# Fitting a nanobody to the helical face of a TIGR01244 phosphatase

The site on this TIGR01244 family phosphatase from Gammaproteobacteria posed a mixed chemical problem. Its helices displayed isoleucine and leucine side chains among lysines and acidic residues, so a binder had to cover greasy surface while accommodating charges of both signs.

Target: MSNKINIFKISNDYSVAEQIFPEDLTEIKAAGFLAVICNRPDHEEFSQPTADAIADKCKKLGILFYHIPVLNMPIEDESIIKQHLIVKKSDGPVLAYCRSGQRSTVIWHAGLGNKLQIFDK

Starting nanobody: QVQLVESGGGLVQAGGSLRLSCAASGRTSSTLAYGWFRQAQGKEREFVATINWSDGSTYYTNSVKGRFTISRDDATNTVYLQMNSLKPEDTAIYYCAAFAAERGETRGRNEINVYWGQGTQVTVSS

Here is the predicted structure of the unmutated complex.
Amino acid sequence: MSNKINIFKISNDYSVAEQIFPEDLTEIKAAGFLAVICNRPDHEEFSQPTADAIADKCKKLGILFYHIPVLNMPIEDESIIKQHLIVKKSDGPVLAYCRSGQRSTVIWHAGLGNKLQIFDK
Amino acid sequence: QVQLVESGGGLVQAGGSLRLSCAASGRTSSTLAYGWFRQAQGKEREFVATINWSDGSTYYTNSVKGRFTISRDDATNTVYLQMNSLKPEDTAIYYCAAFAAERGETRGRNEINVYWGQGTQVTVSS
């Protein structure tokens, strides 16, 4: 009944959350999210829904789903680039999640600060 | 699927310049961005530069900023890396990469798949 998820808005285009469940996706759709990125590897916790379970519900609701697992620090450059490209391609807000939201936050800031800088010319 | 063929590597003196080319073919219409990565002996492959295909925006790792320029030729589906002021620490195998938006192996998933070229050696002598 009161299983509302806590979504933390980082920008107009990018928000993060802790682990979501398939039943949360109706609310996520209603909030206007066009895409969901799972930054959590499958099987970190026994009771964790798989990325496929989330993807199946996303498909039914017309939400684009991506799985970009973050296993270790530092985060792989390819994963940072993929996260950035998904958000840049999206015509509306993207929700990323992991266990606590921390990996989804770190991968976003890595994409903005350290390795992906636009030449000023 | 996307096929990538790099060329332009070689041996060059420190302070010199090289231009790498990456010819893309196959199903390139889903490619969101191209990039260059490099791998020095005994090290992990690392990001060098990307170019977003839709708007031409570019990104560089800090160690090459101001010295390397990524560019594209839409007519030939070719991506370039102009490398100036080369240093011995730039010595590596350079790989072209394409980041393509595709459906995943499991229905319901969207993926960003990465396609790699064979690599081209760049050696900078002091």

All structures and binding effects here were computed, and experiments might show something different. Numbering runs sequentially along each chain, without an antibody numbering scheme.

Initially, the nanobody's framework residues Phe37 and Phe47 and its CDR3 residue Phe99 surrounded target Ile81. CDR2 faced target Lys88, while another stretch of CDR3 lay along the strand containing target Phe65. Each variant was built from, and compared with, the best design so far, called the working design. All mutations were in the nanobody.

## 1. Ser57Asn and Arg109Lys

This pair was predicted to destabilize the complex. CDR2 position 57 only grazed target Lys88 with either side chain. In CDR3, lysine kept Arg109's salt bridge to target Asp52 and its contact with Phe65, but lost the packing and hydrogen bond with His67. Nanobody Asn52 also lost contact with target Lys88. Arginine's flat guanidinium may serve several partners better than an amine can, although neither mutation was tested alone.

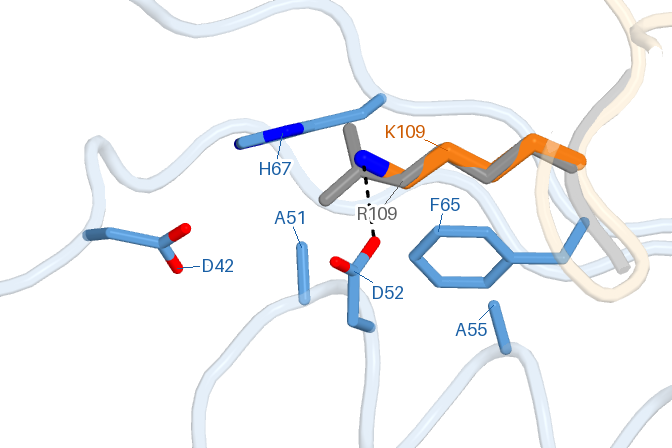
Arg109Lys near target Asp52, Phe65 and His67, with the old side chain gray, the new one orange and target residues blue. Dashes in these pictures mark polar contacts in a single prediction; the discussion ignores those that don't recur across predictions.

## 2. Gly108Asn

The predicted effect of Gly108Asn was negative. The CDR3 glycine had only brushed target Ala55, Lys59 and Phe65, whereas asparagine rested against Ala55, Asp56 and Lys59 and hydrogen-bonded to Asp56. These added contacts did not explain the decline.

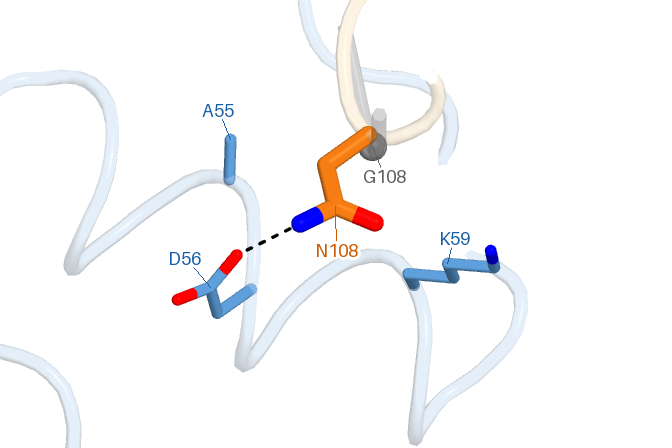
Gly108Asn beside target Ala55, Asp56 and Lys59.

## 3. Val114Tyr

Val114Tyr underperformed badly in silico. Valine, near the end of CDR3, had made only marginal contact with target Glu78 and Lys82, and the tyrosine variant could not be placed reliably. A large ring may not have fitted there.

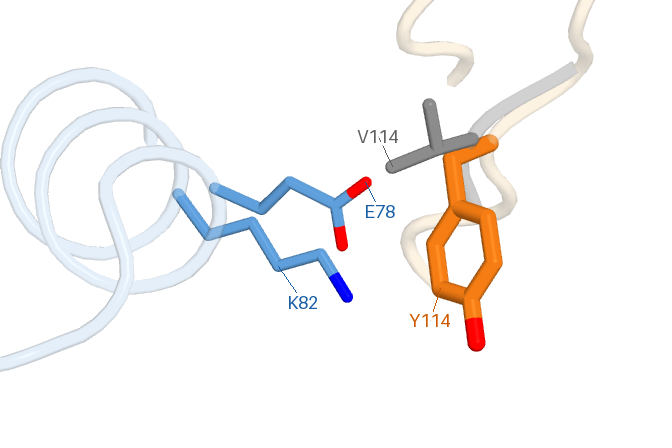
Val114Tyr overlaid on the earlier pose, near target Glu78 and Lys82.

## 4. Phe99Leu

Leucine at position 99 was predicted to destabilize the complex severely. Phe99 had covered target Ile81, Lys82 and Leu85, and no dependable binding arrangement emerged without it. Hydrophobicity alone seemed insufficient, perhaps because leucine lacks the ring's breadth.

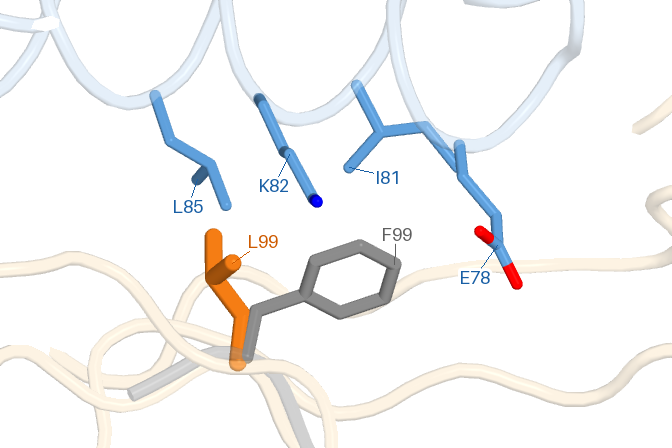
Phe99Leu overlaid on the earlier pose, with target Ile81, Lys82 and Leu85.

## 5. Gly108Leu

Gly108Leu had a strongly negative predicted effect. Leucine contacted target Asp52 instead of the residues glycine had skimmed, and the nanobody shifted on the target. This suggested that the loop could not accommodate this particular side chain in its original placement.

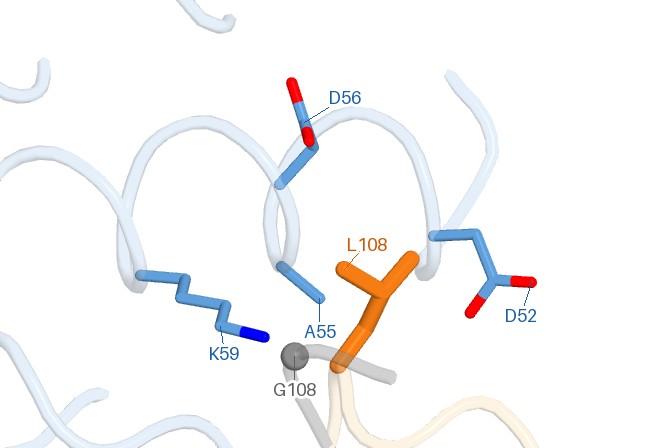
Gly108Leu with target Asp52, Ala55, Asp56 and Lys59.

## 6. Thr58Phe and Ile112Phe

Together, these mutations underperformed by a wide margin in silico and left the binding mode uncertain. CDR2's Thr58 had scarcely reached target Ile118. CDR3's Ile112 had nestled against target Tyr66, Lys82 and Ile86, with a backbone hydrogen bond to Lys82. Crowding of that pocket was plausible, but either phenylalanine could have been responsible.

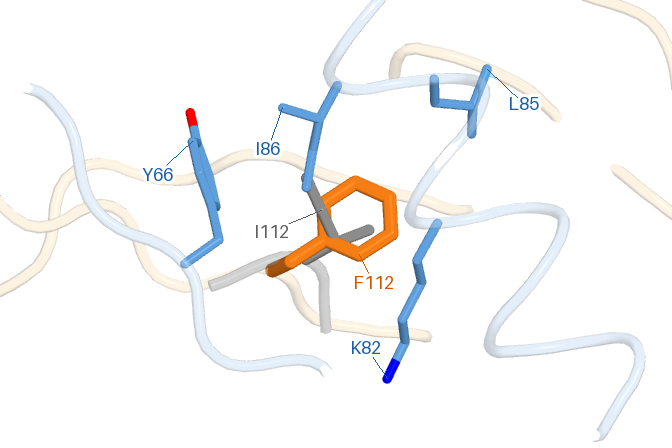
Ile112Phe near target Tyr66, Lys82, Leu85 and Ile86.

## 7. Leu32Tyr and Phe99Trp

This combination was predicted to destabilize the complex greatly, and no trustworthy pose was found. CDR1's Leu32 had touched target Leu85 and Lys89, and Phe99 had also leaned on Leu85. Enlarging both may have overfilled the space along that helix.

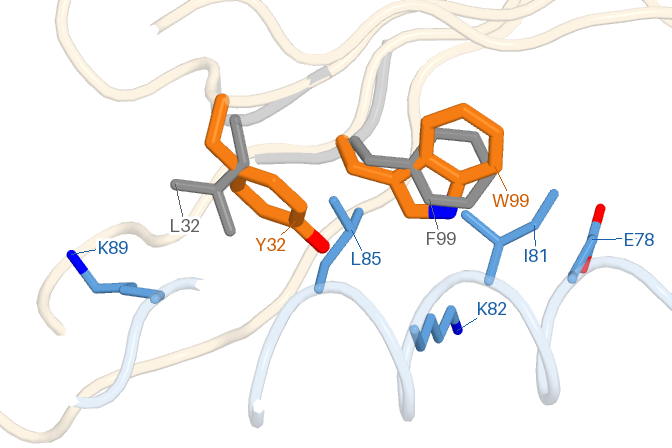
Leu32Tyr and Phe99Trp overlaid on the earlier pose, near target Ile81, Leu85 and Lys89.

## 8. Gly108Tyr

Gly108Tyr left predicted stability about the same and was not kept. Tyrosine lay against target Ala55, Asp56 and Lys59, making fuller contact than glycine had. Bulk alone therefore could not explain the results with asparagine and leucine.

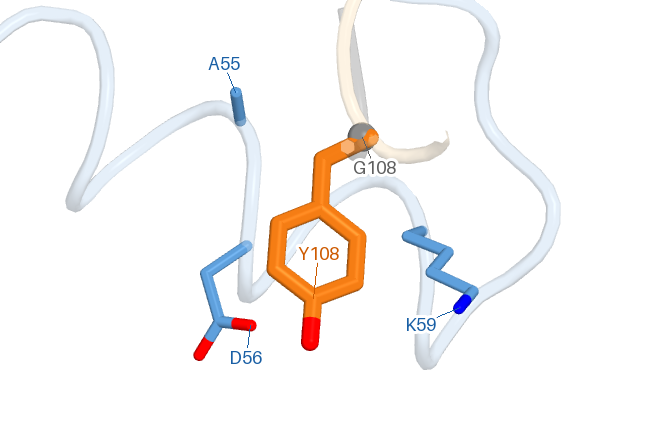
Gly108Tyr beside target Ala55, Asp56 and Lys59.

## 9. Phe99Trp

On its own, Phe99Trp underperformed in silico. Tryptophan retained the contacts with target Ile81, Lys82 and Leu85 and added Glu78, including a hydrogen bond to its backbone. However, nanobody Phe37 lost target Ile81 and picked up Asp77, so the larger ring may have disturbed neighboring packing. The setback was milder than in variant 7, implicating Leu32Tyr in that pair's additional loss.

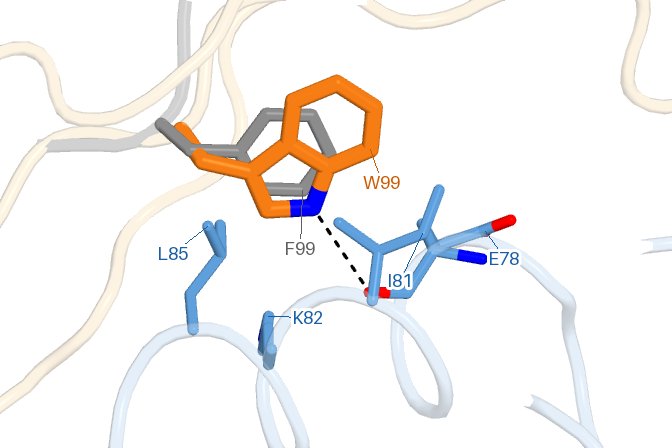
Phe99Trp with target Glu78, Ile81, Lys82 and Leu85.

## 10. Phe99Arg

The predicted effect of Phe99Arg was sharply negative, with no credible placement of the nanobody. A positive charge probably suited neither the nonpolar target residues Ile81 and Leu85 nor the adjacent Lys82. Taken together, the substitutions here pointed to a need for a nonpolar ring of phenylalanine's size.

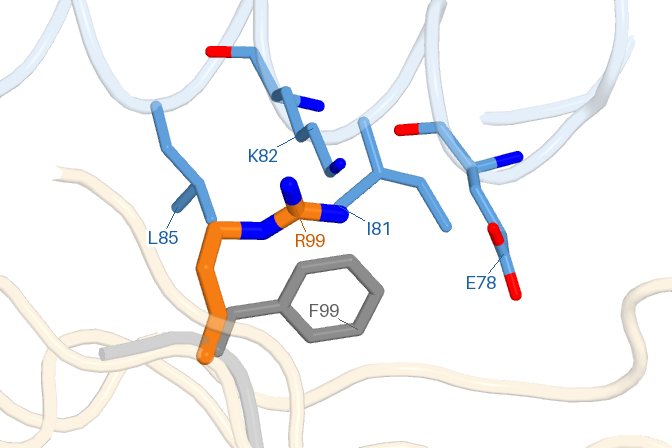
Phe99Arg overlaid on the earlier pose, with target Ile81, Lys82 and Leu85.

## 11. Leu32Glu and Arg107Ser

These mutations were predicted to stabilize the complex, and the variant became the working design. Glu32 gave up target Leu85 but stayed against Lys89. In CDR3, Arg107's faint contact with target Asp56 gave way to an equally faint one between serine and Lys59, and nanobody Glu105 gained a backbone hydrogen bond to that lysine. Both mutations made the nanobody more negative near target lysines, a possible benefit that could not be assigned to either alone.

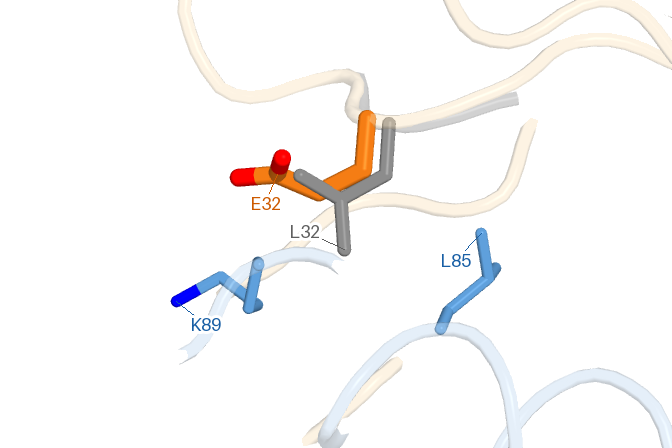
Leu32Glu near target Leu85 and Lys89.

## 12. Asn52Asp

Asn52Asp outperformed the working design in silico and was carried forward. In CDR2, asparagine had simply rested against target Lys88. Aspartate kept that contact and formed salt bridges to both Lys88 and Lys89, while nanobody Ser57 gained a hydrogen bond to Lys88.

Elsewhere, nanobody Tyr59 picked up target Lys115, Phe47 lost target Leu116, and Ile112 lost target Tyr66. Since the side chain's shape hardly changed, charge pairing was the likeliest source of the gain.

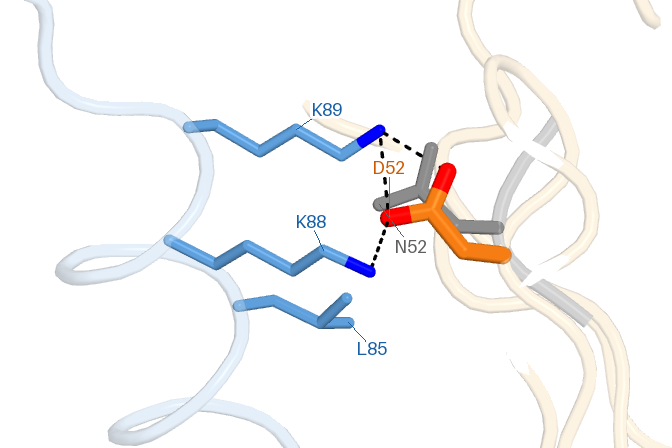
Asn52Asp with target Leu85, Lys88 and Lys89.

## 13. Thr106Ser

The predicted effect of Thr106Ser was neutral, so threonine stayed. This CDR3 position went from grazing target Lys59 to forming a backbone hydrogen bond with it. Nanobody Arg109 gained contact with target Ala55, while Tyr59 lost target Lys115, and these small changes may have offset each other.

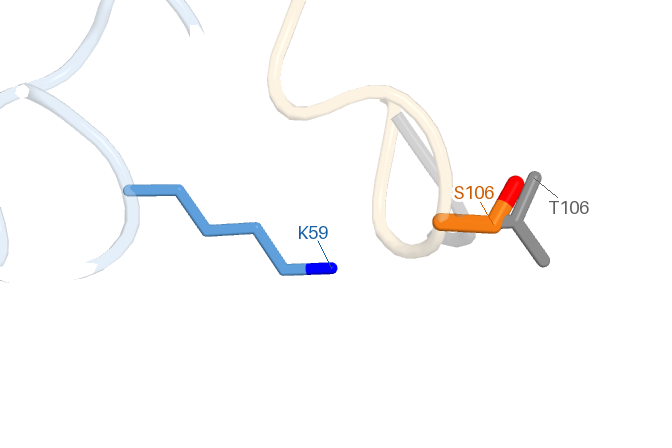
Thr106Ser beside target Lys59.

## 14. Asp55Trp and Tyr59Asn

This CDR2 pair was predicted to destabilize the complex. Tryptophan hardly reached target Lys88, with which Asp55 had formed a salt bridge. Asn59 lost tyrosine's contact with target Lys115 and only skimmed Gln117 and Ile118. Either loss could have mattered, and nanobody Ile112 regaining target Tyr66 evidently did not compensate.

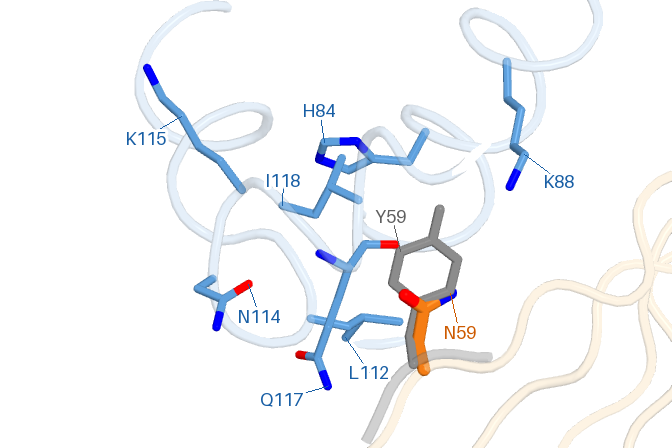
Tyr59Asn near target Lys115, Gln117 and Ile118.

## 15. Arg103Val and Gly108Asn

In silico, this CDR3 pair roughly matched the working design and was not adopted. Arg103 had brushed target Leu64, while valine found no consistent partner. Asn108 touched target Ala55 and hydrogen-bonded to Asp56 and Lys59, but nanobody Glu105 lost its own bond to Lys59, possibly making this an even trade. Nanobody Tyr59 and Asn110 also gained target Leu112 and Leu64, respectively.

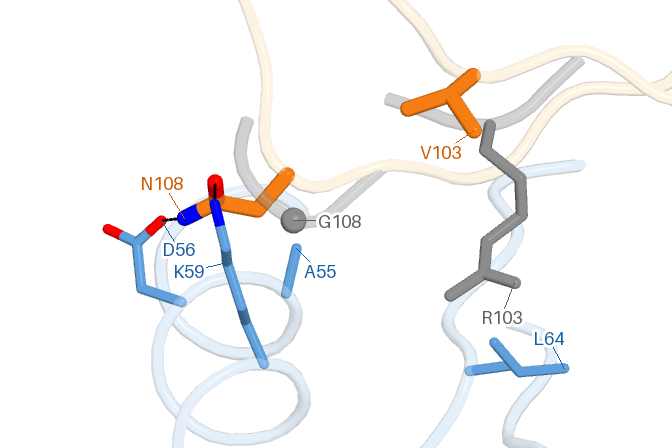
Arg103Val and Gly108Asn with target Ala55, Asp56, Lys59 and Leu64.

## 16. Asp55Tyr and Val114Leu

These two mutations had a negative predicted effect. Tyr55 lay against target Lys88 but could not replace the salt bridge. Leu114 made fuller contact with target Glu78, while nanobody Phe37 and Tyr59 lost target Ile81 and Lys115, respectively. Both variants lacking Asp55 had now declined, hinting that its charge mattered, although each carried a second mutation.

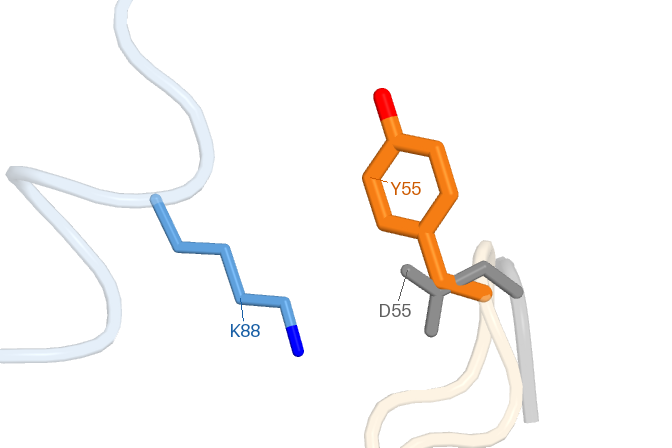
Asp55Tyr beside target Lys88.

## 17. Arg103Val

Arg103Val alone made no appreciable difference to predicted stability and was left out. Only arginine's marginal contact with target Leu64 disappeared. By comparison, variant 15 suggested that Asn108 was about neutral in this background, despite its earlier penalty.

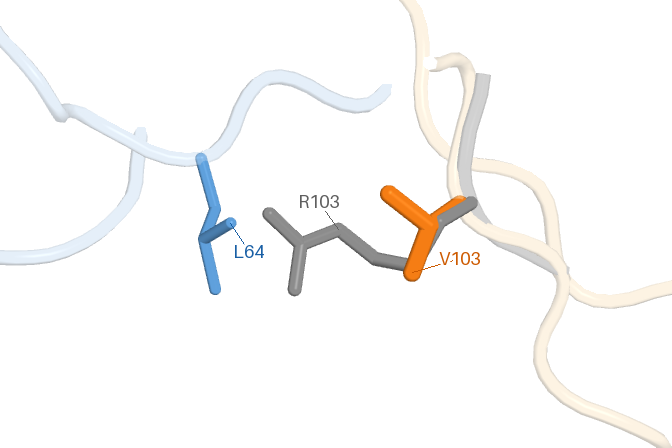
Arg103Val near target Leu64.

## 18. Glu32Leu

Restoring leucine performed about as well as the working design in silico, and glutamate was retained. By this stage Glu32 formed a salt bridge with target Lys89. Leucine exchanged that for packing against Leu85 and Lys89, while nanobody Tyr59 lost target Lys115. Either chemistry seemed acceptable, so Glu32 could not be assumed to explain the gain in variant 11.

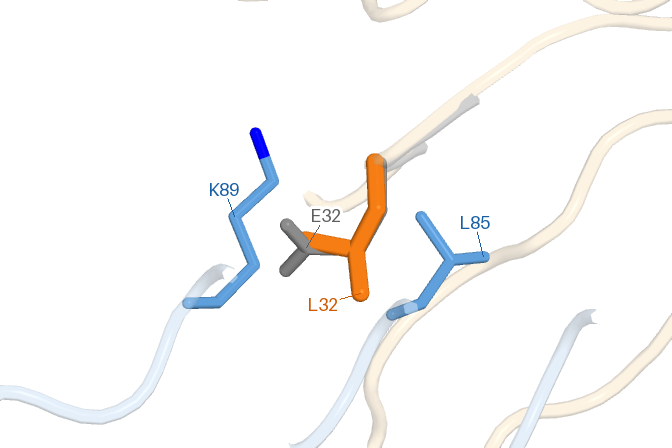
Glu32Leu with target Leu85 and Lys89.

## What the predictions favored

The best design overall was variant 12, carrying Leu32Glu, Asn52Asp and Arg107Ser. It outperformed the starting nanobody in silico and had a confidently modelled interface.

Final nanobody: QVQLVESGGGLVQAGGSLRLSCAASGRTSSTEAYGWFRQAQGKEREFVATIDWSDGSTYYTNSVKGRFTISRDDATNTVYLQMNSLKPEDTAIYYCAAFAAERGETSGRNEINVYWGQGTQVTVSS

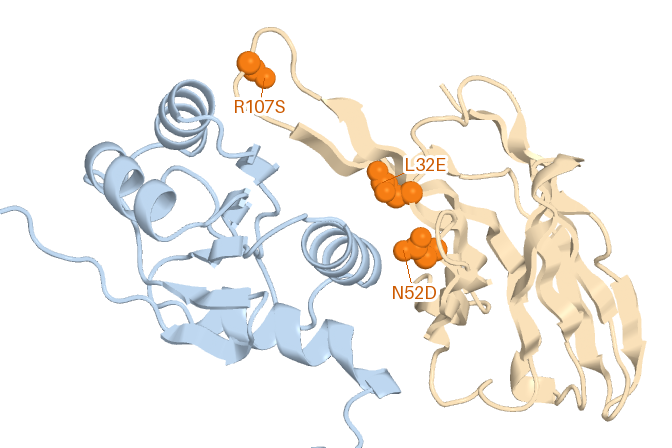
The final complex, with the target pale blue, the nanobody pale orange and side chains differing from the start shown as orange spheres.

The predictions favored a closely fitted hydrophobic center over target Ile81 and Leu85, supplied by nanobody Phe99 with Ala33, Phe37, Phe47 and Thr50. Beside it, target Lys88 and Lys89 were best met by carboxylates and small hydroxyl groups. Nanobody Asp52 had the clearest support, accompanied by Asp55, Ser54 and Ser57, while position 32 accepted glutamate or leucine.

In CDR3, the favored arrangement kept Arg109 against target Asp42, Asp52 and His67, Asn110 hydrogen-bonded to the backbone of target Phe65, and Ile112 against target Lys82 and Ile86. Support for Arg109, Ile112 and Asp55 came from their contacts and from paired mutations, so it was less direct.

The changes to avoid, according to the predictions, were leucine, tryptophan or arginine at nanobody position 99, tyrosine at 114, leucine at 108, and probably tyrosine at 32. Extra contacts from position 108 brought no gain. The pattern they favored was to preserve the aromatic center and place acidic side chains within reach of target Lys88 and Lys89.